Engineer: The target is a universal stress protein from Halobacteriales, possibly a single domain of it: MDASGRPVATGLLVYRYRTNVYHVALPIAPEDAYVEEKVAAVVGLPHATDAVRVTLVHVAESGTDVASVPAVADALAQFDAADVAAETVRGEGRPSEALLEAAAERDADCICVAGRDRSPAGKRQLTPGSQQILLTADRPVLVAGSVEADRGADHV

The starting nanobody is: QVQLQESGGGLVQAGGSLRLSCAASGTEFSPSVMGWYRQAPGKEREFVATILKKGKTYYADSVKGRFTISRDNAKNTVYLQMNSLKPEDTAVYYCAVFEYGRGLYRYWGQGTQVTVSS

In silico complex, binder last:
């Protein structure tokens, strides 16, 4: 603590605590098949552990414990393991509209979405929701790519 | 190459308990995340629980208070203590481990069947 009562920490982060943290809004569907892809995209941003934070947007009925919805809990665990700060927000209505509203309300710097991903031999497609986001967003959109995965016991 | 071996599944009556284990071999370092997912017939694989290297845990709402995840970093082994089992918990339970920081690698076990009869 310095004389003003403000915390004094070792290292560069204390010198820079007036620096804005880059904020990503990211949707999670109830049975989201693209959690890994979206997490990997955000974690791969420069200096993600100390310069990026995430808002996970999930459409649910009022009273839902959003953080305990299986796909949301999975995303929270993965961001925590990567040392990237994440929080949750409950949205209402259509998922693409809820995402845009949450991003606007929280002044997000960008929105992260996933498209449908197919084998390298197949065509990549955007979901209707992702296409709507790309056409209507007023901020940068990060489209998550494929995640490399080991083929463990299922493929040996 | 990481290999995962699950054990501890089986048939149990509702209200009973089982303890699953999964040992990871083929790595010198403890995985950043170890966890359990499950898949019931005709459904998508769903998240159950994870535990981070330093011990922090995450649970799906449907298992909170009944299941406890733990890990032994020296043995690269993750455990799932499942109490107060319900027929709804019937599924194939998959162990998963993954690493961050050098790309995302996720490894899956072969799965172990858990069947909860009424």
């Amino acid at each position: 603590m310095d004389a003003s009562g403000r915390p004094v920490a070792t290292g560069l982060l204390v010198y820079r605590y007036r620096t804005n943290v880059y904020h990503v809004a990211l949707p999670i569907a109830p049975e989201d098949a693209y959690v890994e892809e979206k997490v990997a995209a955000v974690v791969g941003l420069p200096h993600a552990t100390d310069a990026v934070r995430v808002t996970l947007v999930h459409v649910a009925e009022s009273g839902t414990d959003v953080a305990s919805v299986p796909a949301v809990a999975d995303a929270l665990a993965q961001f925590d393991a990567a040392d990237v700060a994440a929080e949750t927000v409950r949205g209402e209505g259509r998922p693409s509209e809820a995402l845009l509203e949450a991003a606007a309300e929280r002044d997000a710097d960008c929105i992260c979405v996933a498209g449908r991903d197919r084998s390298p031999a197949g065509k990549r497609q955007l979901t209707p929701g992702s296409q709507q986001i790309l056409l209507t967003a007023d901020r940068p959109v990060l489209v998550a790519g494929s995640v490399e995965a080991d083929r463990g016991a299922d493929h040996v | 190459q990481v290999q995962l071996q699950e054990s501890g599944g089986g048939l149990v009556q509702a209200g009973g308990s089982l303890r699953l284990s999964c040992a990871a071999s083929g790595t010198e370092f403890s995985p950043s995340v170890m966890g359990w997912y499950r898949q019931a017939p005709g459904k998508e694989r769903e998240f159950v629980a994870t535990i981070l290297k330093k011990g922090k845990t995450y649970y799906a709402d449907s298992v909170k208070g009944r299941f406890t995840i733990s890990r032994d970093n020296a043995k690269n082994t993750v455990y799932l203590q499942m109490n107060s089992l319900k027929p709804e918990d019937t599924a194939v339970y998959y162990c998963a481990v993954f690493e961050y920081g050098r790309g995302l690698y996720r490894y899956w076990g072969q799965g172990t069947q858990v069947t909860v009869s009424s």

Analyst: All structures and binding outcomes here are computed predictions, not measurements.

Engineer: Numbering sequentially along each chain, is L52Y in the binder's CDR2 likely to strengthen binding?

Analyst: No, it probably weakens it. L52 rests against the target's helical residues D80 and A81, and with tyrosine the complex cannot be modelled confidently. The larger ring may not fit so close to the helix.

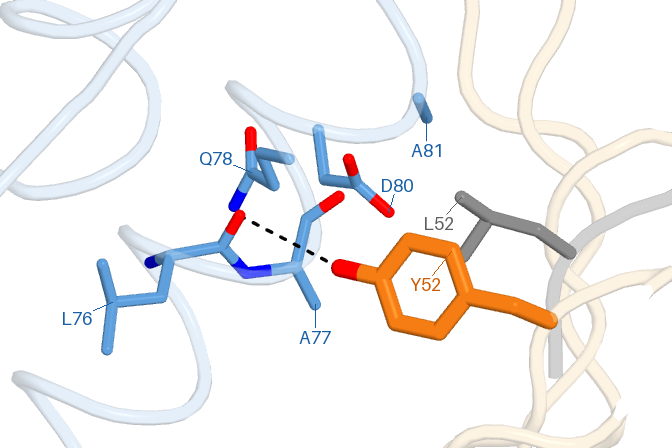
L52Y near target L76, A77, Q78, D80 and A81, with the old side chain gray, the new one orange and target residues blue. Here and below, any dashes link polar atoms that lie close in one sampled model; the discussion ignores those that don't recur across predictions.

Engineer: What is your best estimate for Y58A, also in CDR2?

Analyst: It weakens binding, by this estimate. Y58 lies across target L76, A77 and D80 and hydrogen-bonds to D80. Alanine gives up both ring and hydroxyl, which plausibly explains why no reliable binding arrangement emerges.

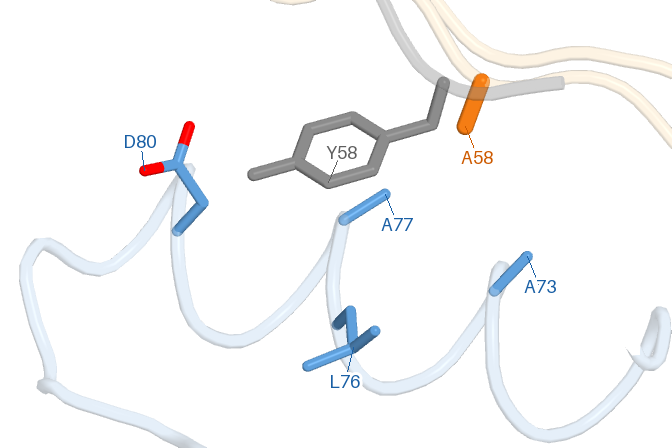
Y58A beside target A73, L76, A77 and D80.

Engineer: How does Y58N change affinity?

Analyst: It probably lowers it, and the binder's placement becomes uncertain. Asparagine can donate hydrogen bonds, but it is presumably too short and polar to replace a ring covering target L76 and A77.

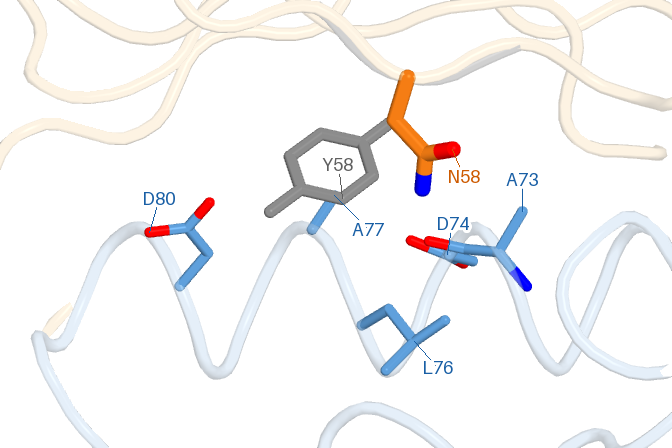
Y58N overlaid on the earlier design's pose, with target A73, D74, L76, A77 and D80.

Engineer: Is the mutant combining Y58T and Y59F an improvement over the running best?

Analyst: No, it's a predicted step backward, with no dependable model of the complex. Threonine keeps a hydroxyl but lacks Y58's reach, while the binder's Y59 only grazes target S68 and A73. I suspect position 58, though this pair cannot separate the changes.

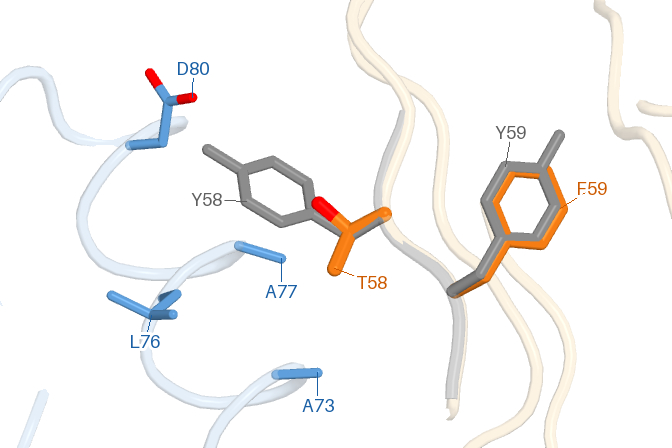
Y58T and Y59F overlaid on the earlier design's pose, with target A73, L76, A77 and D80.

Engineer: Is Y59F alone likely to strengthen binding?

Analyst: Yes, likely by a large margin, and it becomes the running best. Phenylalanine brushes target S68 and A73 just as tyrosine does, so the contacts don't explain the gain. The result does point to Y58T as the harmful half of the previous pair.

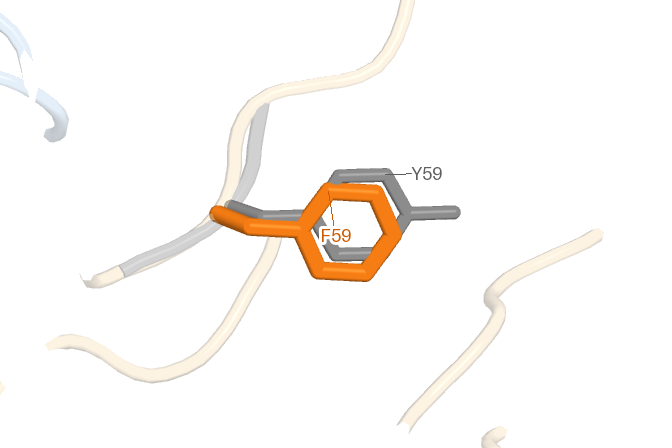
Y59F, with no target residue close enough to be drawn.

Engineer: With F59 kept, would you estimate that L52I plus F98Y strengthens, weakens or preserves binding?

Analyst: It weakens it greatly, by this estimate. L52 meets target D80 and A81, and F98 in CDR3 leans on target Q78, but the mutant has no trustworthy docked position. Isoleucine branches nearer the backbone and tyrosine adds a hydroxyl; either could disturb a close fit.

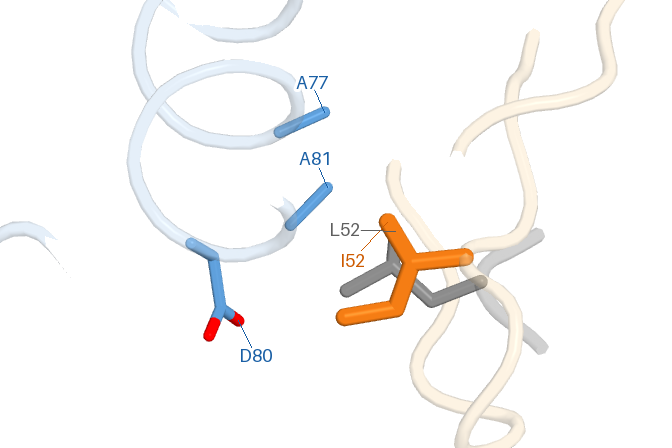
L52I beside target A77, D80 and A81.

Engineer: How does Y58F change affinity?

Analyst: It probably lowers it sharply. Phenylalanine keeps the ring that covers target L76 and A77 but cannot hydrogen-bond to D80, and confidence in the complex is lost. Taken with alanine, asparagine and threonine, this suggests that the site needs both ring and hydroxyl at this stage.

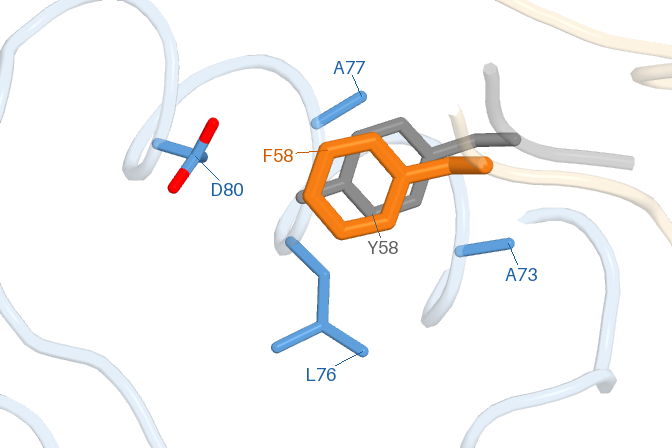
Y58F beside target A73, L76, A77 and D80.

Engineer: Does F59K together with Y100W improve on the running best?

Analyst: No, it's a predicted step backward. Lysine, like phenylalanine, only skims target S68 and A73. In CDR3, tryptophan keeps Y100's contacts with target A81 and A82 and also reaches V43, while the binder's R106 gains a salt bridge to target D74. These additions don't account for the decline, and neither change can be singled out.

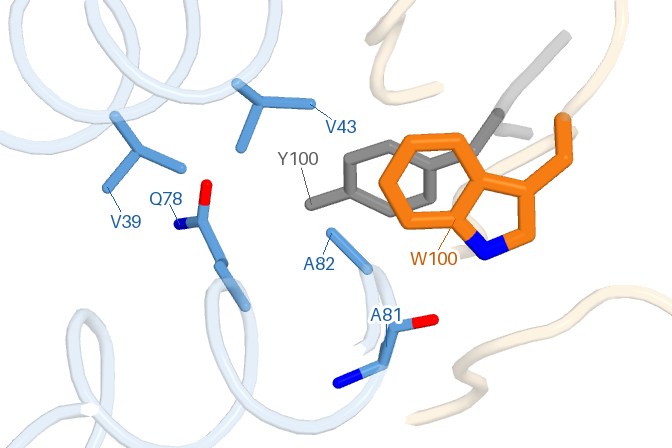
Y100W among target V39, V43, Q78, A81 and A82.

Engineer: Is P31I in CDR1, paired with L104I in CDR3, likely to strengthen binding?

Analyst: Yes, likely, and both changes join F59 in the running best. Position 31 has no consistent target contact before or after. Position 104 moves from target E36 and A40 to Q78 as the binder shifts. The binder's V33 now meets target A77 and D80, and its K53 makes a backbone hydrogen bond to D80.

In exchange, the binder's Y37 and F47 leave target D74, and its L52 leaves target A81. The new seating may suit the helix better, but neither change alone can take the credit.

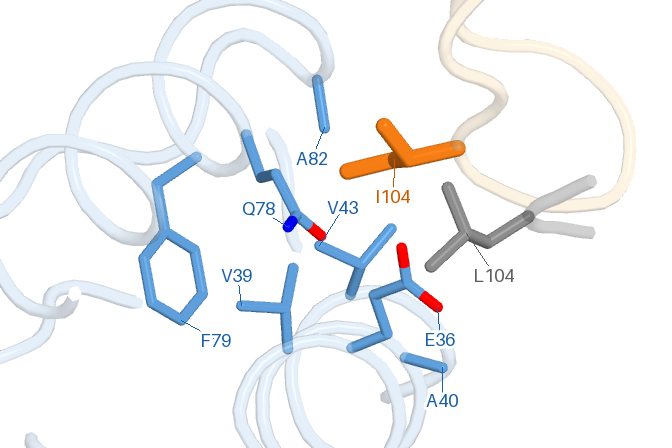
L104I with target E36, V39, A40, V43, Q78, F79 and A82.

Engineer: What is your best estimate for T50R with I104F?

Analyst: They weaken binding severely, by this estimate, leaving no convincing complex. T50 in CDR2 sits at the edge of contact with target A77, and I104 nestles against target Q78. Both replacements are bulkier, so crowding at either site is plausible.

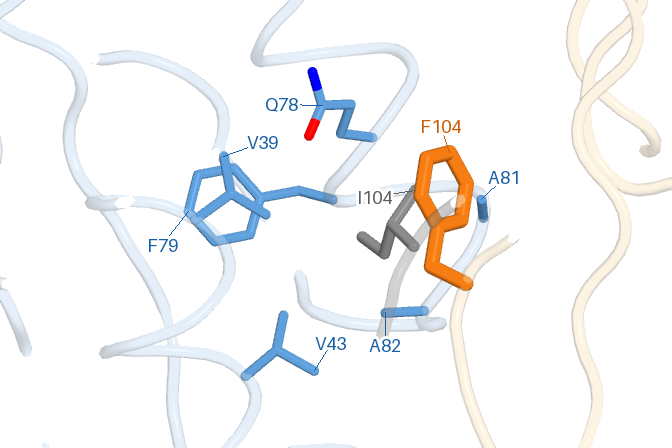
I104F overlaid on the earlier design's pose, with target V39, V43, Q78, F79, A81 and A82.

Engineer: How do L52D and F59A together change affinity?

Analyst: They probably lower it a great deal, and the binder finds no reliable placement. L52 touches target D80, so aspartate would put like charges side by side. F59 now hydrogen-bonds to target S68 through its backbone, which alanine could also do, though losing the ring might loosen the region. Either change could be responsible.

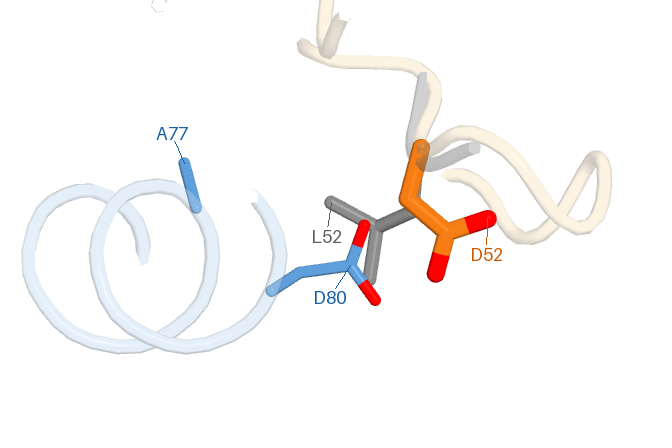
L52D overlaid on the earlier design's pose, with target A77 and D80.

Engineer: Is the I104V mutant an improvement over the running best?

Analyst: No, it's predicted to be a large step backward. Valine leaves target Q78 for A40 and V43, and the binder shifts again. Its Y37 and F47 return to target D74 and its K56 forms a salt bridge with target D80, but V33 loses its hold on A77 and D80, and K53 loses its backbone hydrogen bond. Isoleucine's extra carbon seems to help maintain the favored seating.

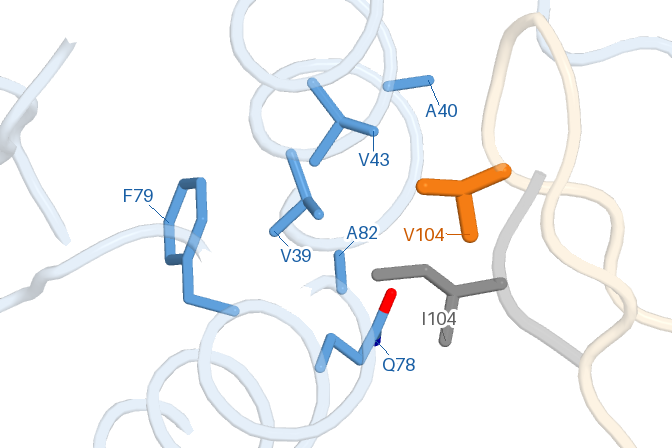
I104V with target V39, A40, V43, Q78, F79 and A82.

Engineer: Is L52W plus F59P likely to strengthen binding?

Analyst: No, it probably weakens it greatly, and the modelled complex is unreliable. Tryptophan may crowd target D80, where leucine fits. Proline restricts the backbone and removes its amide hydrogen, which could disrupt the bond to target S68. The two effects can't be told apart.

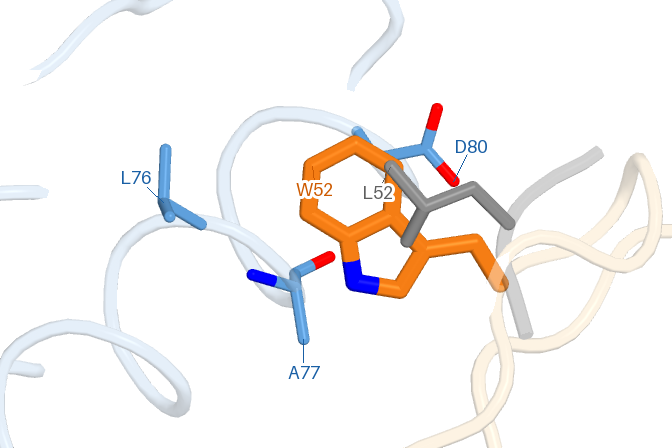
L52W beside target L76, A77 and D80.

Engineer: Would you estimate that V33T in CDR1 strengthens, weakens or preserves binding?

Analyst: It strengthens it, by this estimate, and is carried into the running best. V33 lies against target A77, D80 and A81. Threonine, nearly the same shape, keeps those contacts and adds hydrogen bonds to D80 and the backbone of A81. The gain likely comes from satisfying nearby polar groups without adding bulk.

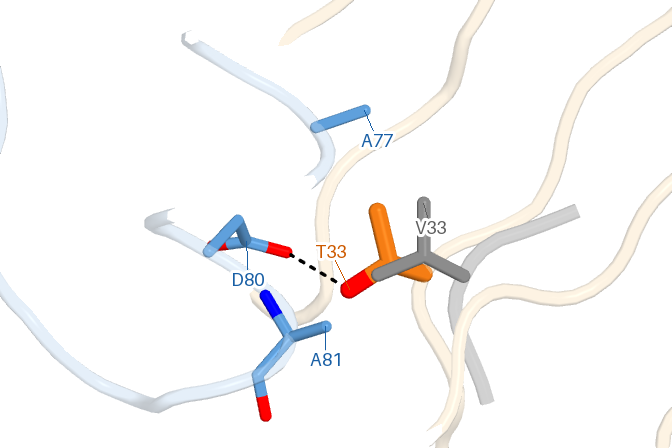
V33T against target A77, D80 and A81.

Engineer: How does T50E change affinity?

Analyst: It probably lowers it sharply, with no credible bound arrangement. Threonine makes only glancing contact with target A77. Glutamate is longer and brings negative charge toward a helix already carrying D74 and D80. Since arginine also appears in a losing mutant, size or buried charge may matter as much as the sign.

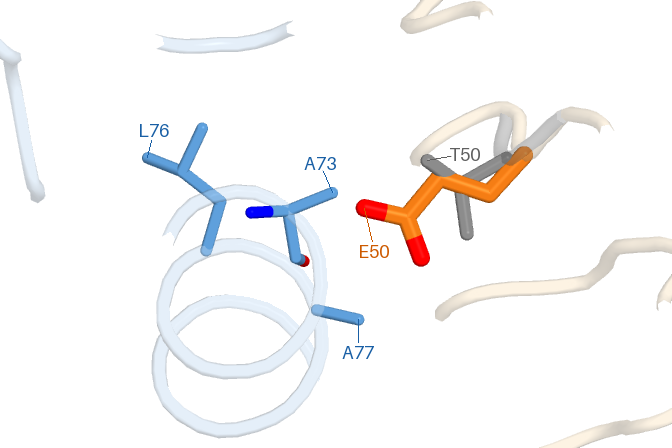
T50E overlaid on the earlier design's pose, with target A73, L76 and A77.

Engineer: Which design is best overall?

Analyst: The one carrying P31I, V33T, Y59F and L104I, which has a confidently modelled interface and is predicted to bind far better than the start: QVQLQESGGGLVQAGGSLRLSCAASGTEFSISTMGWYRQAPGKEREFVATILKKGKTYFADSVKGRFTISRDNAKNTVYLQMNSLKPEDTAVYYCAVFEYGRGIYRYWGQGTQVTVSS

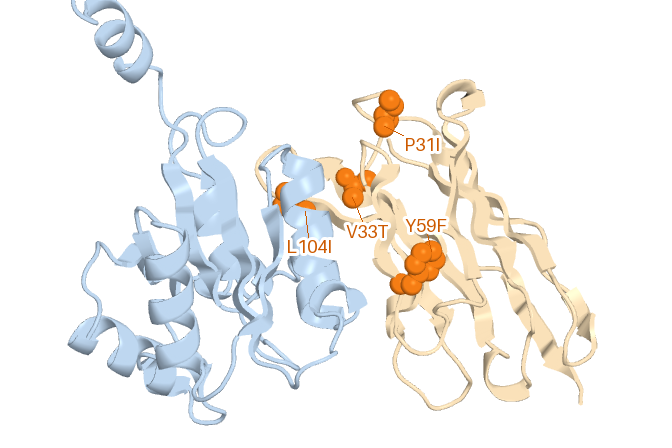
The whole final complex, with the target pale blue, the binder pale orange and side chains that differ from the start as orange spheres.

Engineer: What does this target want from a binder?

Analyst: The predictions favor close-fitting side chains along the target's helical surface from A73 to A82, with polar partners for its aspartates. At binder position 33 they favor a small hydrogen-bonding residue, threonine, facing target D80 and A81. Leucine at 52 also meets D80, and isoleucine at 104 meets Q78 and A82.

The binder's aromatic residues cover the rest: F47 on target P70 and A73, F98 on A77 and Q78, and Y100 on V43 and A82. Tyrosine is preferred at 58, although it ends up against target A67 and L76 without its earlier bond to D80. Phenylalanine is favored at 59, for reasons the contacts leave open. The binder's K53, K64 and R106 form modelled salt bridges with target D83, D65 and D74, respectively.

The predictions argue against replacing Y58, shortening I104 to valine, putting tyrosine at 52 or placing glutamate at 50. Other bulky or charged residues at 50, 52 and 104 look risky too, though that evidence comes only from paired changes.